# Sequence changes in a minibinder against a MafI family immunity protein

The target is a MafI family immunity protein from an Actinomycetota bacterium.

Target sequence: MDRVDLEGRLMTFGASVADRLTDDQRSWFAEFIAAGEYGIALEMLADWLSEADAPVFPAERTEAAALSKSMGNEERVVGPLNLCPDHPG

Starting binder sequence: NKERKEKLKKEVKEIMEENEDVFEDYEKVMEEVLEIVEENDDPNEIYAKLMKILDPSESKGERRIIADIYHVARMNRREERRRRRRRRRR

In silico complex, binder last:
């Protein structure tokens, strides 16, 4: 996956879950992306969602798995997300 | 709870020791990090305070360290929550 495409998909994913993050977490995610730390950005996002017991949609689980697979940190990202409840919607 | 904190501090020390060369003043940073871990039970508070004393904008190593410490703090707290639900006290 091209780096520009990865960054764009990560930003879109972060925006899709933004309603389940604090203001500070949204800012920190953006900072990791700006620093080029795409793997860490997604790892932190998964941990933040899991810590909040935030509900997650099936499409979000699929996208996080795909992004993390392309970055080589799938287990580190999917593990925390598996602790999140399914979104009722 | 004291045992939980000692386990977490041990894990944090291991993360720091594996990355000792990241820091100019390792001993001072280690002391500050362990104090934050000792004084705070909420992983989100630990993370926020670490972000204030470290400079992740300038250091790839510090970014990794913060991410790893947050993760182990989360797992440590989740283990405590599970123990409490199974009627394990303190």
């Amino acid at each position: 996956m091209d780096r520009v495409d990865l960054e764009g998909r990560l930003m879109t994913f972060g925006a899709s879950v933004a309603d389940r993050l604090t203001d500070d977490q949204r800012s920190w995610f953006a900072e990791f992306i700006a620093a080029g730390e795409y793997g860490i950005a997604l790892e932190m996002l998964a941990d933040w969602l899991s810590e909040a017991d935030a509900p997650v949609f099936p499409a979000e689980r699929t996208e996080a798995a795909a992004l993390s697979k392309s970055m080589g940190n799938e287990e580190r990202v999917v593990g925390p997300l598996n602790l999140c409840p399914d979104h009722p919607g | 709870n004291k045992e939980r904190k000692e386990k977490l501090k041990k894990e944090v020390k291991e993360i720091m020791e594996e990355n000792e060369d990241v820091f100019e003043d390792y001993e001072k940073v280690m002391e500050e990090v362990l104090e934050i871990v000792e004084e705070n039970d909420d992983p989100n508070e630990i993370y926020a305070k670490l972000m204030k004393i470290l400079d992740p904008s300038e250091s790839k190593g510090e970014r990794r360290i913060i991410a790893d410490i947050y993760h182990v703090a989360r797992m440590n707290r989740r283990e405590e929550r599970r123990r409490r639900r199974r009627r394990r006290r303190r």

All structures and all effects of sequence changes are computed predictions, not measurements.

## K60V/R64S/R78K

All three changes lie in binder helix 4. K60 grazes target E37, while R64 rests on target I40 and forms a salt bridge with E43, close to the like-charged R76. Binder R78 hydrogen-bonds to the target's S50 backbone, pairs with D53 and touches L83.

Predicted affinity is much lower, so the starting design remains the parent sequence, the best so far on which each mutant is built. No reliable binding position emerges, and the loss cannot be assigned to any one change.

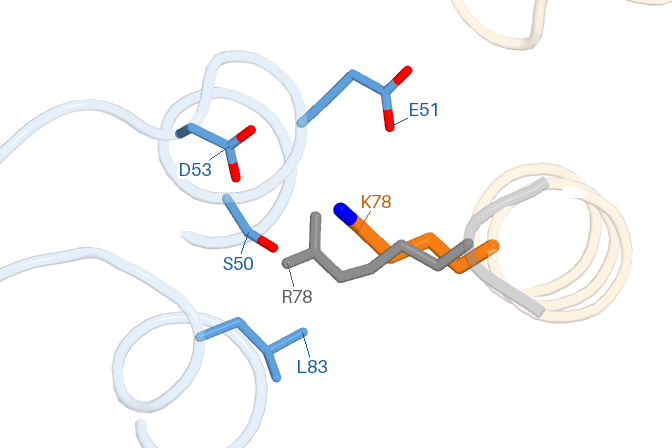
R78K near target S50, E51, D53 and L83, with the old side chain gray, the new one orange and target residues blue. In every panel, a dashed line is a polar contact in that particular model; the text follows the consensus of the predictions, so the two can differ.

## R64L

This mutant replaces only binder R64, the partner of target I40 and E43. Predicted affinity falls sharply, and the change is dropped. The binder cannot be placed with confidence. Leucine could offer I40 a nonpolar surface but cannot pair with E43, which suggests that the charge matters.

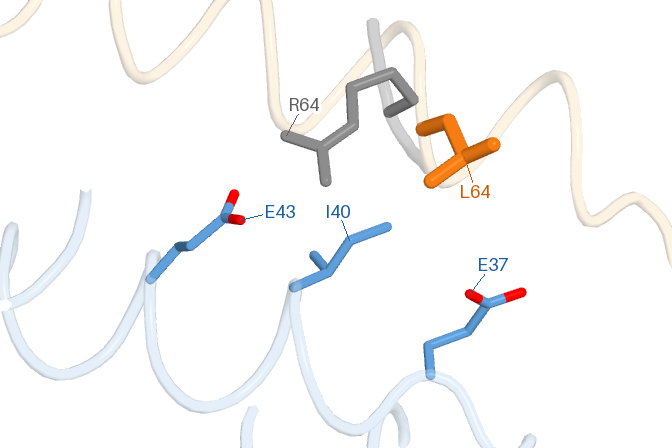
R64L with target E37, I40 and E43.

## K60R

Binder K60, which only brushes target E37, becomes arginine. Predicted affinity is essentially unchanged, and lysine stays. R60 lies against E37 and forms a salt bridge, but a pair at the interface's edge may gain little over contact with water.

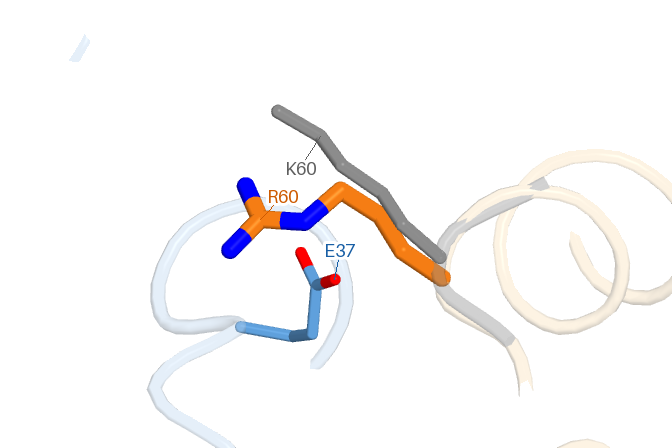
K60R beside target E37.

## R63K

In binder helix 4, R63 contacts target F32 and forms a salt bridge with E37. Lysine gives higher predicted affinity, and R63K enters the parent sequence. K63 still touches both residues but lacks the salt bridge, so the contacts do not explain the gain.

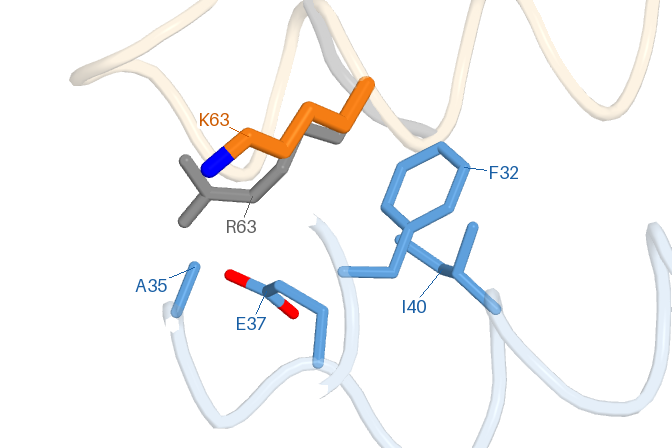
R63K with target F32, A35, E37 and I40.

## R81N

Farther along helix 4, binder R81 makes marginal contact with target E51. The mutant's predicted affinity is about level with that of the parent sequence, which is retained. N81 has no persistent target contact, and there is probably little here to lose.

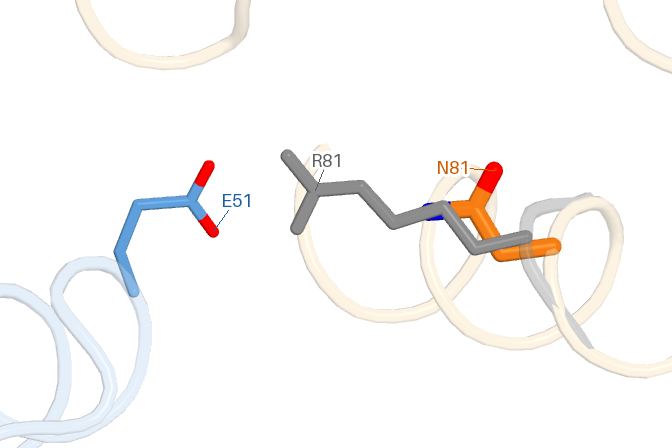
R81N and target E51.

## Y70M

Binder Y70, in helix 4, sits against target M44, D47 and W48. With methionine, predicted affinity is far lower, and tyrosine is kept. M70 only skims D47. Binder R74 also loses its salt bridge and backbone hydrogen bond to target D47, and binder R77 its salt bridge to target E51. The broad ring probably fills this site and steadies neighboring contacts in a way a flexible chain cannot.

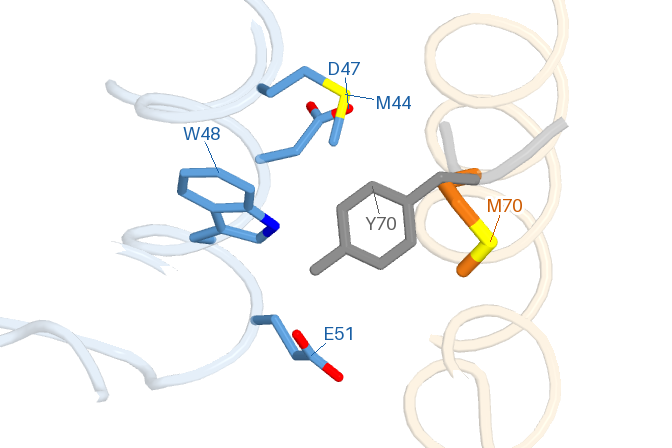
Y70M with target M44, D47, W48 and E51.

## R64N

Asparagine replaces binder R64, which still contacts target I40 and pairs with E43. The change lowers predicted affinity greatly and is discarded. The modelled complex is unreliable. A short, neutral side chain, although polar, apparently cannot supply arginine's reach and charge.

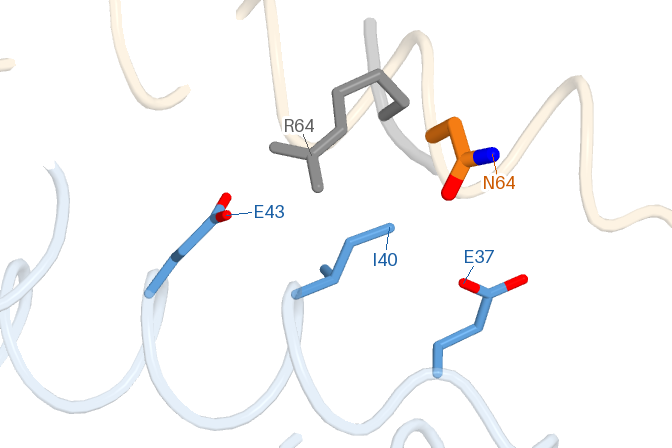
R64N near target E37, I40 and E43.

## R78M

In the current parent sequence, binder R78 simply leans on target L83. Predicted affinity is much lower with methionine, so arginine remains. M78 preserves the L83 contact, and binder D68 gains a salt bridge to target R76, but binder R74 loses its salt bridge and backbone hydrogen bond to target D47. Removing a positive charge near this acidic surface may shift the helix, though the local packing does not account for the loss.

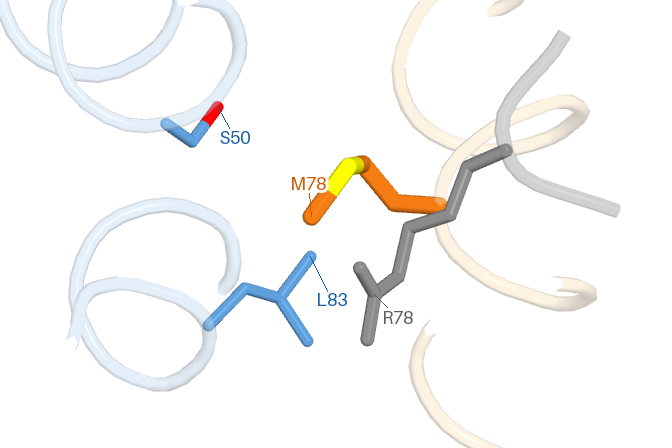
R78M with target S50 and L83.

## R64P

Here proline takes the place of binder R64, next to target I40 and E43. Predicted affinity drops steeply, and the parent sequence stands. No dependable arrangement of the two chains results. Like leucine and asparagine, proline removes the charge facing E43, and it may also distort helix 4.

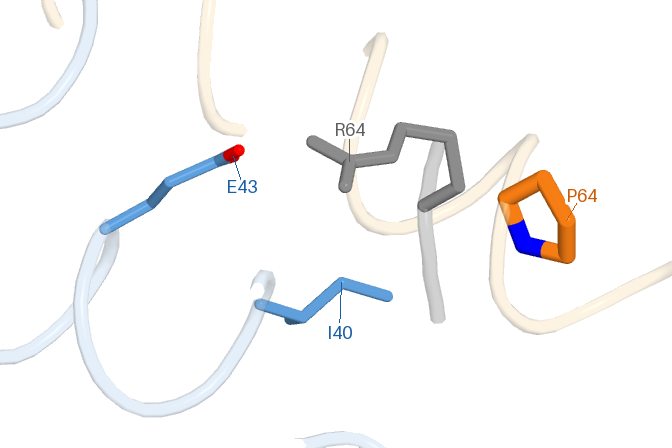
R64P beside target I40 and E43.

## Y47L/Y70H/R81M

Binder Y47, in helix 3, covers target W28, M44 and W48. Binder Y70 meets target M44, D47 and W48, and binder R81 just reaches target E51. Together the changes give far lower predicted affinity, and none is kept.

L47 retains the same partners, H70 touches and hydrogen-bonds to W48 alone, and M81 has no lasting contact. Binder M51 and A67 gain contacts with target F32 and I40, respectively, while binder R74 loses its polar bonds to target D47 and S50. Given the Y70M result, reduced coverage at position 70 is a plausible cause, but it is not isolated here.

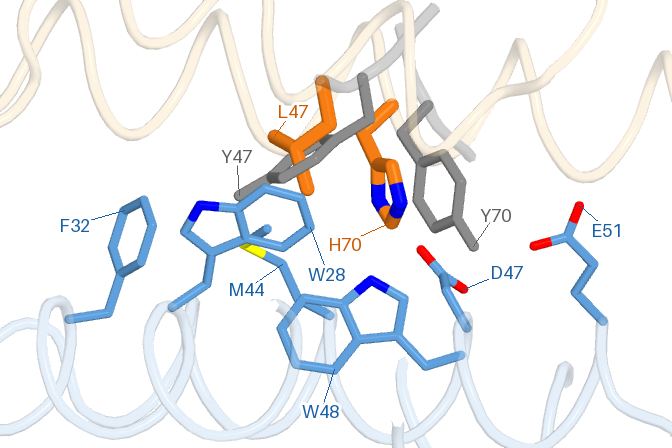
Y47L and Y70H with target W28, F32, M44, D47, W48 and E51.

## R74H

Binder R74, in helix 4, forms salt bridges with target D47 and E51 and hydrogen-bonds to S50 and the D47 backbone. Histidine makes predicted affinity much higher, and R74H joins R63K in the parent sequence.

H74 nestles against S50 and E51 and hydrogen-bonds to both, without the salt bridges. A compact ring may fit this polar patch with less loss of flexibility than arginine. The gain also cautions against blaming earlier losses solely on the broken bonds between binder R74 and target D47.

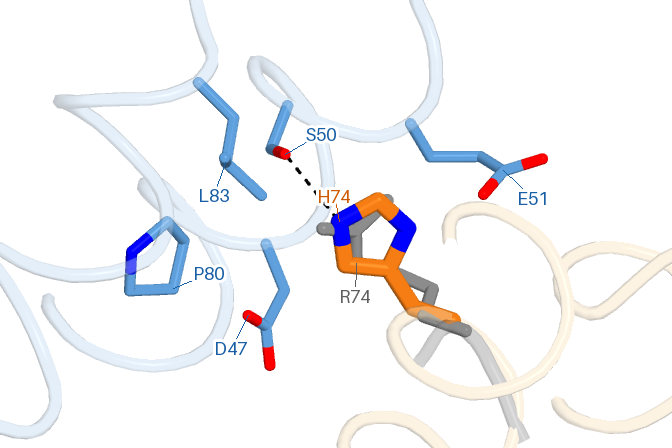
R74H with target D47, S50, E51, P80 and L83.

## A67R

Binder A67 is a small helix 4 residue in contact with target M44. Predicted affinity is far lower with arginine, and the mutant is set aside. Its position on the target is uncertain. In this sequence, the long, charged side chain may crowd the interface or compete with binder R64 for target E43.

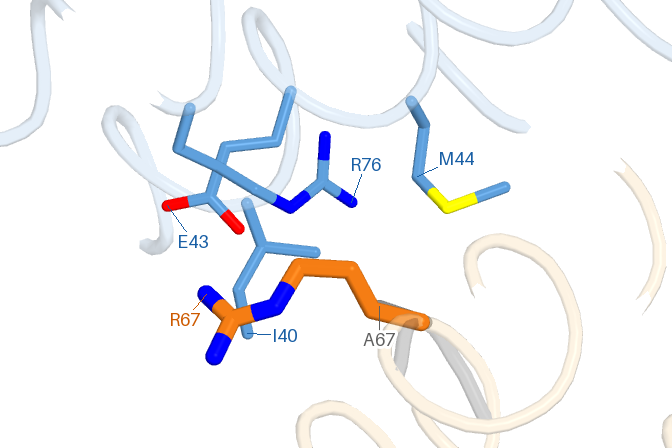
A67R laid onto the parent sequence's pose, with target I40, E43, M44 and R76.

## K60R with K63 and H74

Binder K60 now rests against target E37. Changing it to arginine leaves predicted affinity about the same, and the parent sequence is unaltered. R60 again adds a salt bridge to E37, which seems to contribute little.

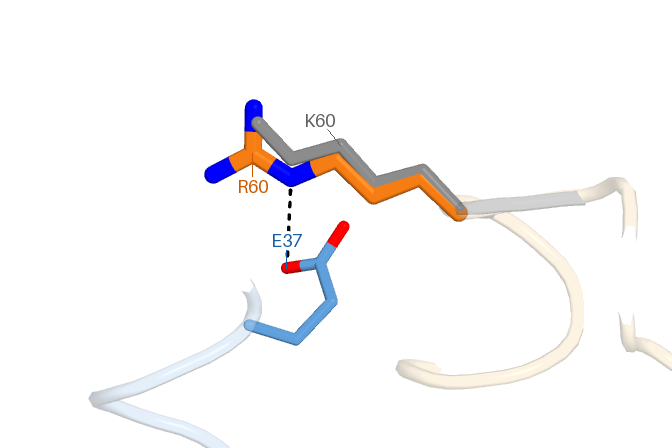
K60R next to target E37.

## Y47L/K63Y/A67R

In the parent sequence, binder Y47 contacts target W28, M44 and W48, binder K63 contacts target F32, and binder A67 contacts target M44. Predicted affinity is higher, and all three changes are carried forward.

L47 keeps its partners, and binder A48 now meets target W28. Y63 hydrogen-bonds to target E31 and spreads over F32, A35 and E37. R67 lies along target I40, E43 and M44 and forms a salt bridge with E43. Meanwhile, binder R64 gives up I40 and E43, and binder K60 loses its packing against E37.

R67 thus appears to take over the role of R64. Since A67R alone is strongly unfavorable, its effect depends on one or both companion changes. The smaller L47 may make room, or Y63 may stabilize a slightly shifted helix, but their contributions cannot be separated.

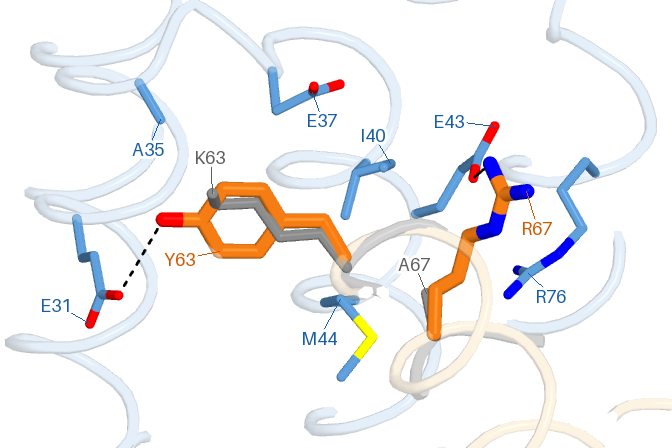
K63Y and A67R with target E31, A35, E37, I40, E43, M44 and R76.

## K28E/N44F/Y70N

Binder K28, in helix 2, has no regular target contact, and binder N44, in helix 3, lightly touches target Q25, W48 and E51. Binder Y70 still covers target M44, D47 and W48. This combination has much lower predicted affinity and is not adopted.

E28 stays out of steady contact, F44 meets target D24 and W28, and N70 retains only target M44. Binder P43 and D42 draw away from target E51, and binder H74 loses its packing against target S50. Loss of the tyrosine ring is a likely contributor, although the other changes may also matter.

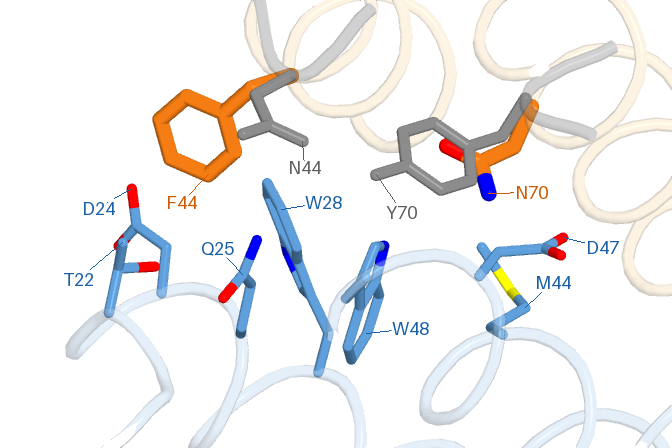
Y70N and N44F with target T22, D24, Q25, W28, M44, D47 and W48.

## Y70N

This mutant isolates the change at binder Y70, against target M44, D47 and W48. Predicted affinity is again far lower, and tyrosine stays. N70 reaches only M44, and binder H74 loses contact with D47. This change alone suffices for a large loss, probably because asparagine, like methionine and histidine, cannot span the surface that tyrosine covers.

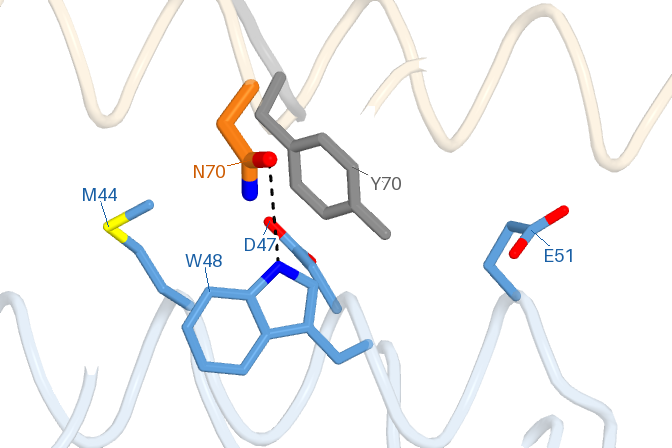
Y70N with target M44, D47, W48 and E51.

## K60R with L47, Y63, R67 and H74

Arginine replaces binder K60, whose contact with target E37 is once more slight. There is no appreciable shift in predicted affinity, so lysine is retained. R60 pairs with E37 and hydrogen-bonds to the target's A35 backbone, again suggesting that polar contacts at this edge add little.

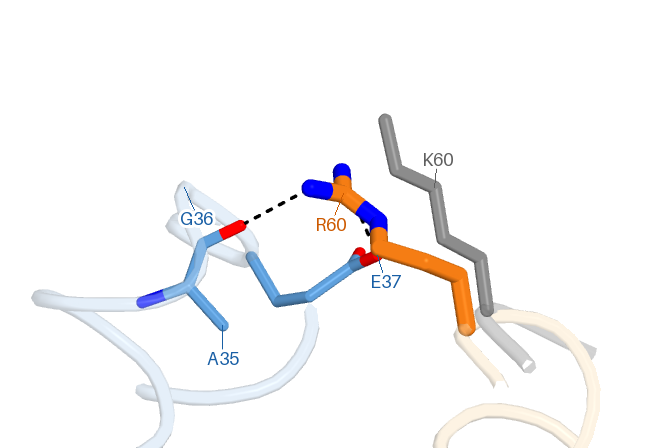
K60R with target A35, G36 and E37.

## Y47L/R63Y/A67R/R74H

The best design overall is the Y47L/K63Y/A67R mutant, which also carries R74H. Its predicted affinity is much higher than that of the starting design, and its interface is modelled with confidence.

Final binder sequence: NKERKEKLKKEVKEIMEENEDVFEDYEKVMEEVLEIVEENDDPNEILAKLMKILDPSESKGEYRIIRDIYHVAHMNRREERRRRRRRRRR

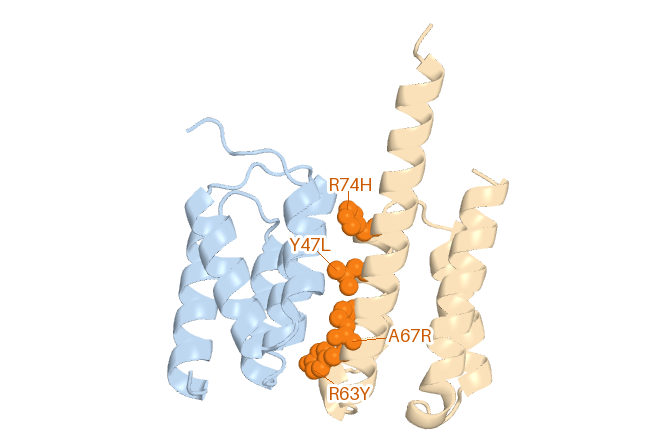
The final complex, with the target pale blue, the binder pale orange and side chains that differ from the start as orange spheres.

The predictions favor a binder that covers the target's nonpolar W28, M44 and W48 surface from helices 3 and 4. Binder position 70 calls for the broad aromatic ring of tyrosine, while leucine can supply the packing at 47. At 74, compact, hydrogen-bonding histidine is strongly preferred to arginine against target S50 and E51. Arginine is favored over methionine at binder position 78, near target D53 and L83.

Target I40 and E43 appear to want a long, positively charged side chain. Binder R64 provides it, or R67 does when accompanied by L47 and Y63, whose ring covers target F32.

The predictions disfavor replacing Y70 with smaller residues, removing the charge of R78, leaving target E43 without an arginine partner, and introducing R67 on its own. An extra salt bridge from binder position 60 to target E37 brings no clear gain in predicted affinity.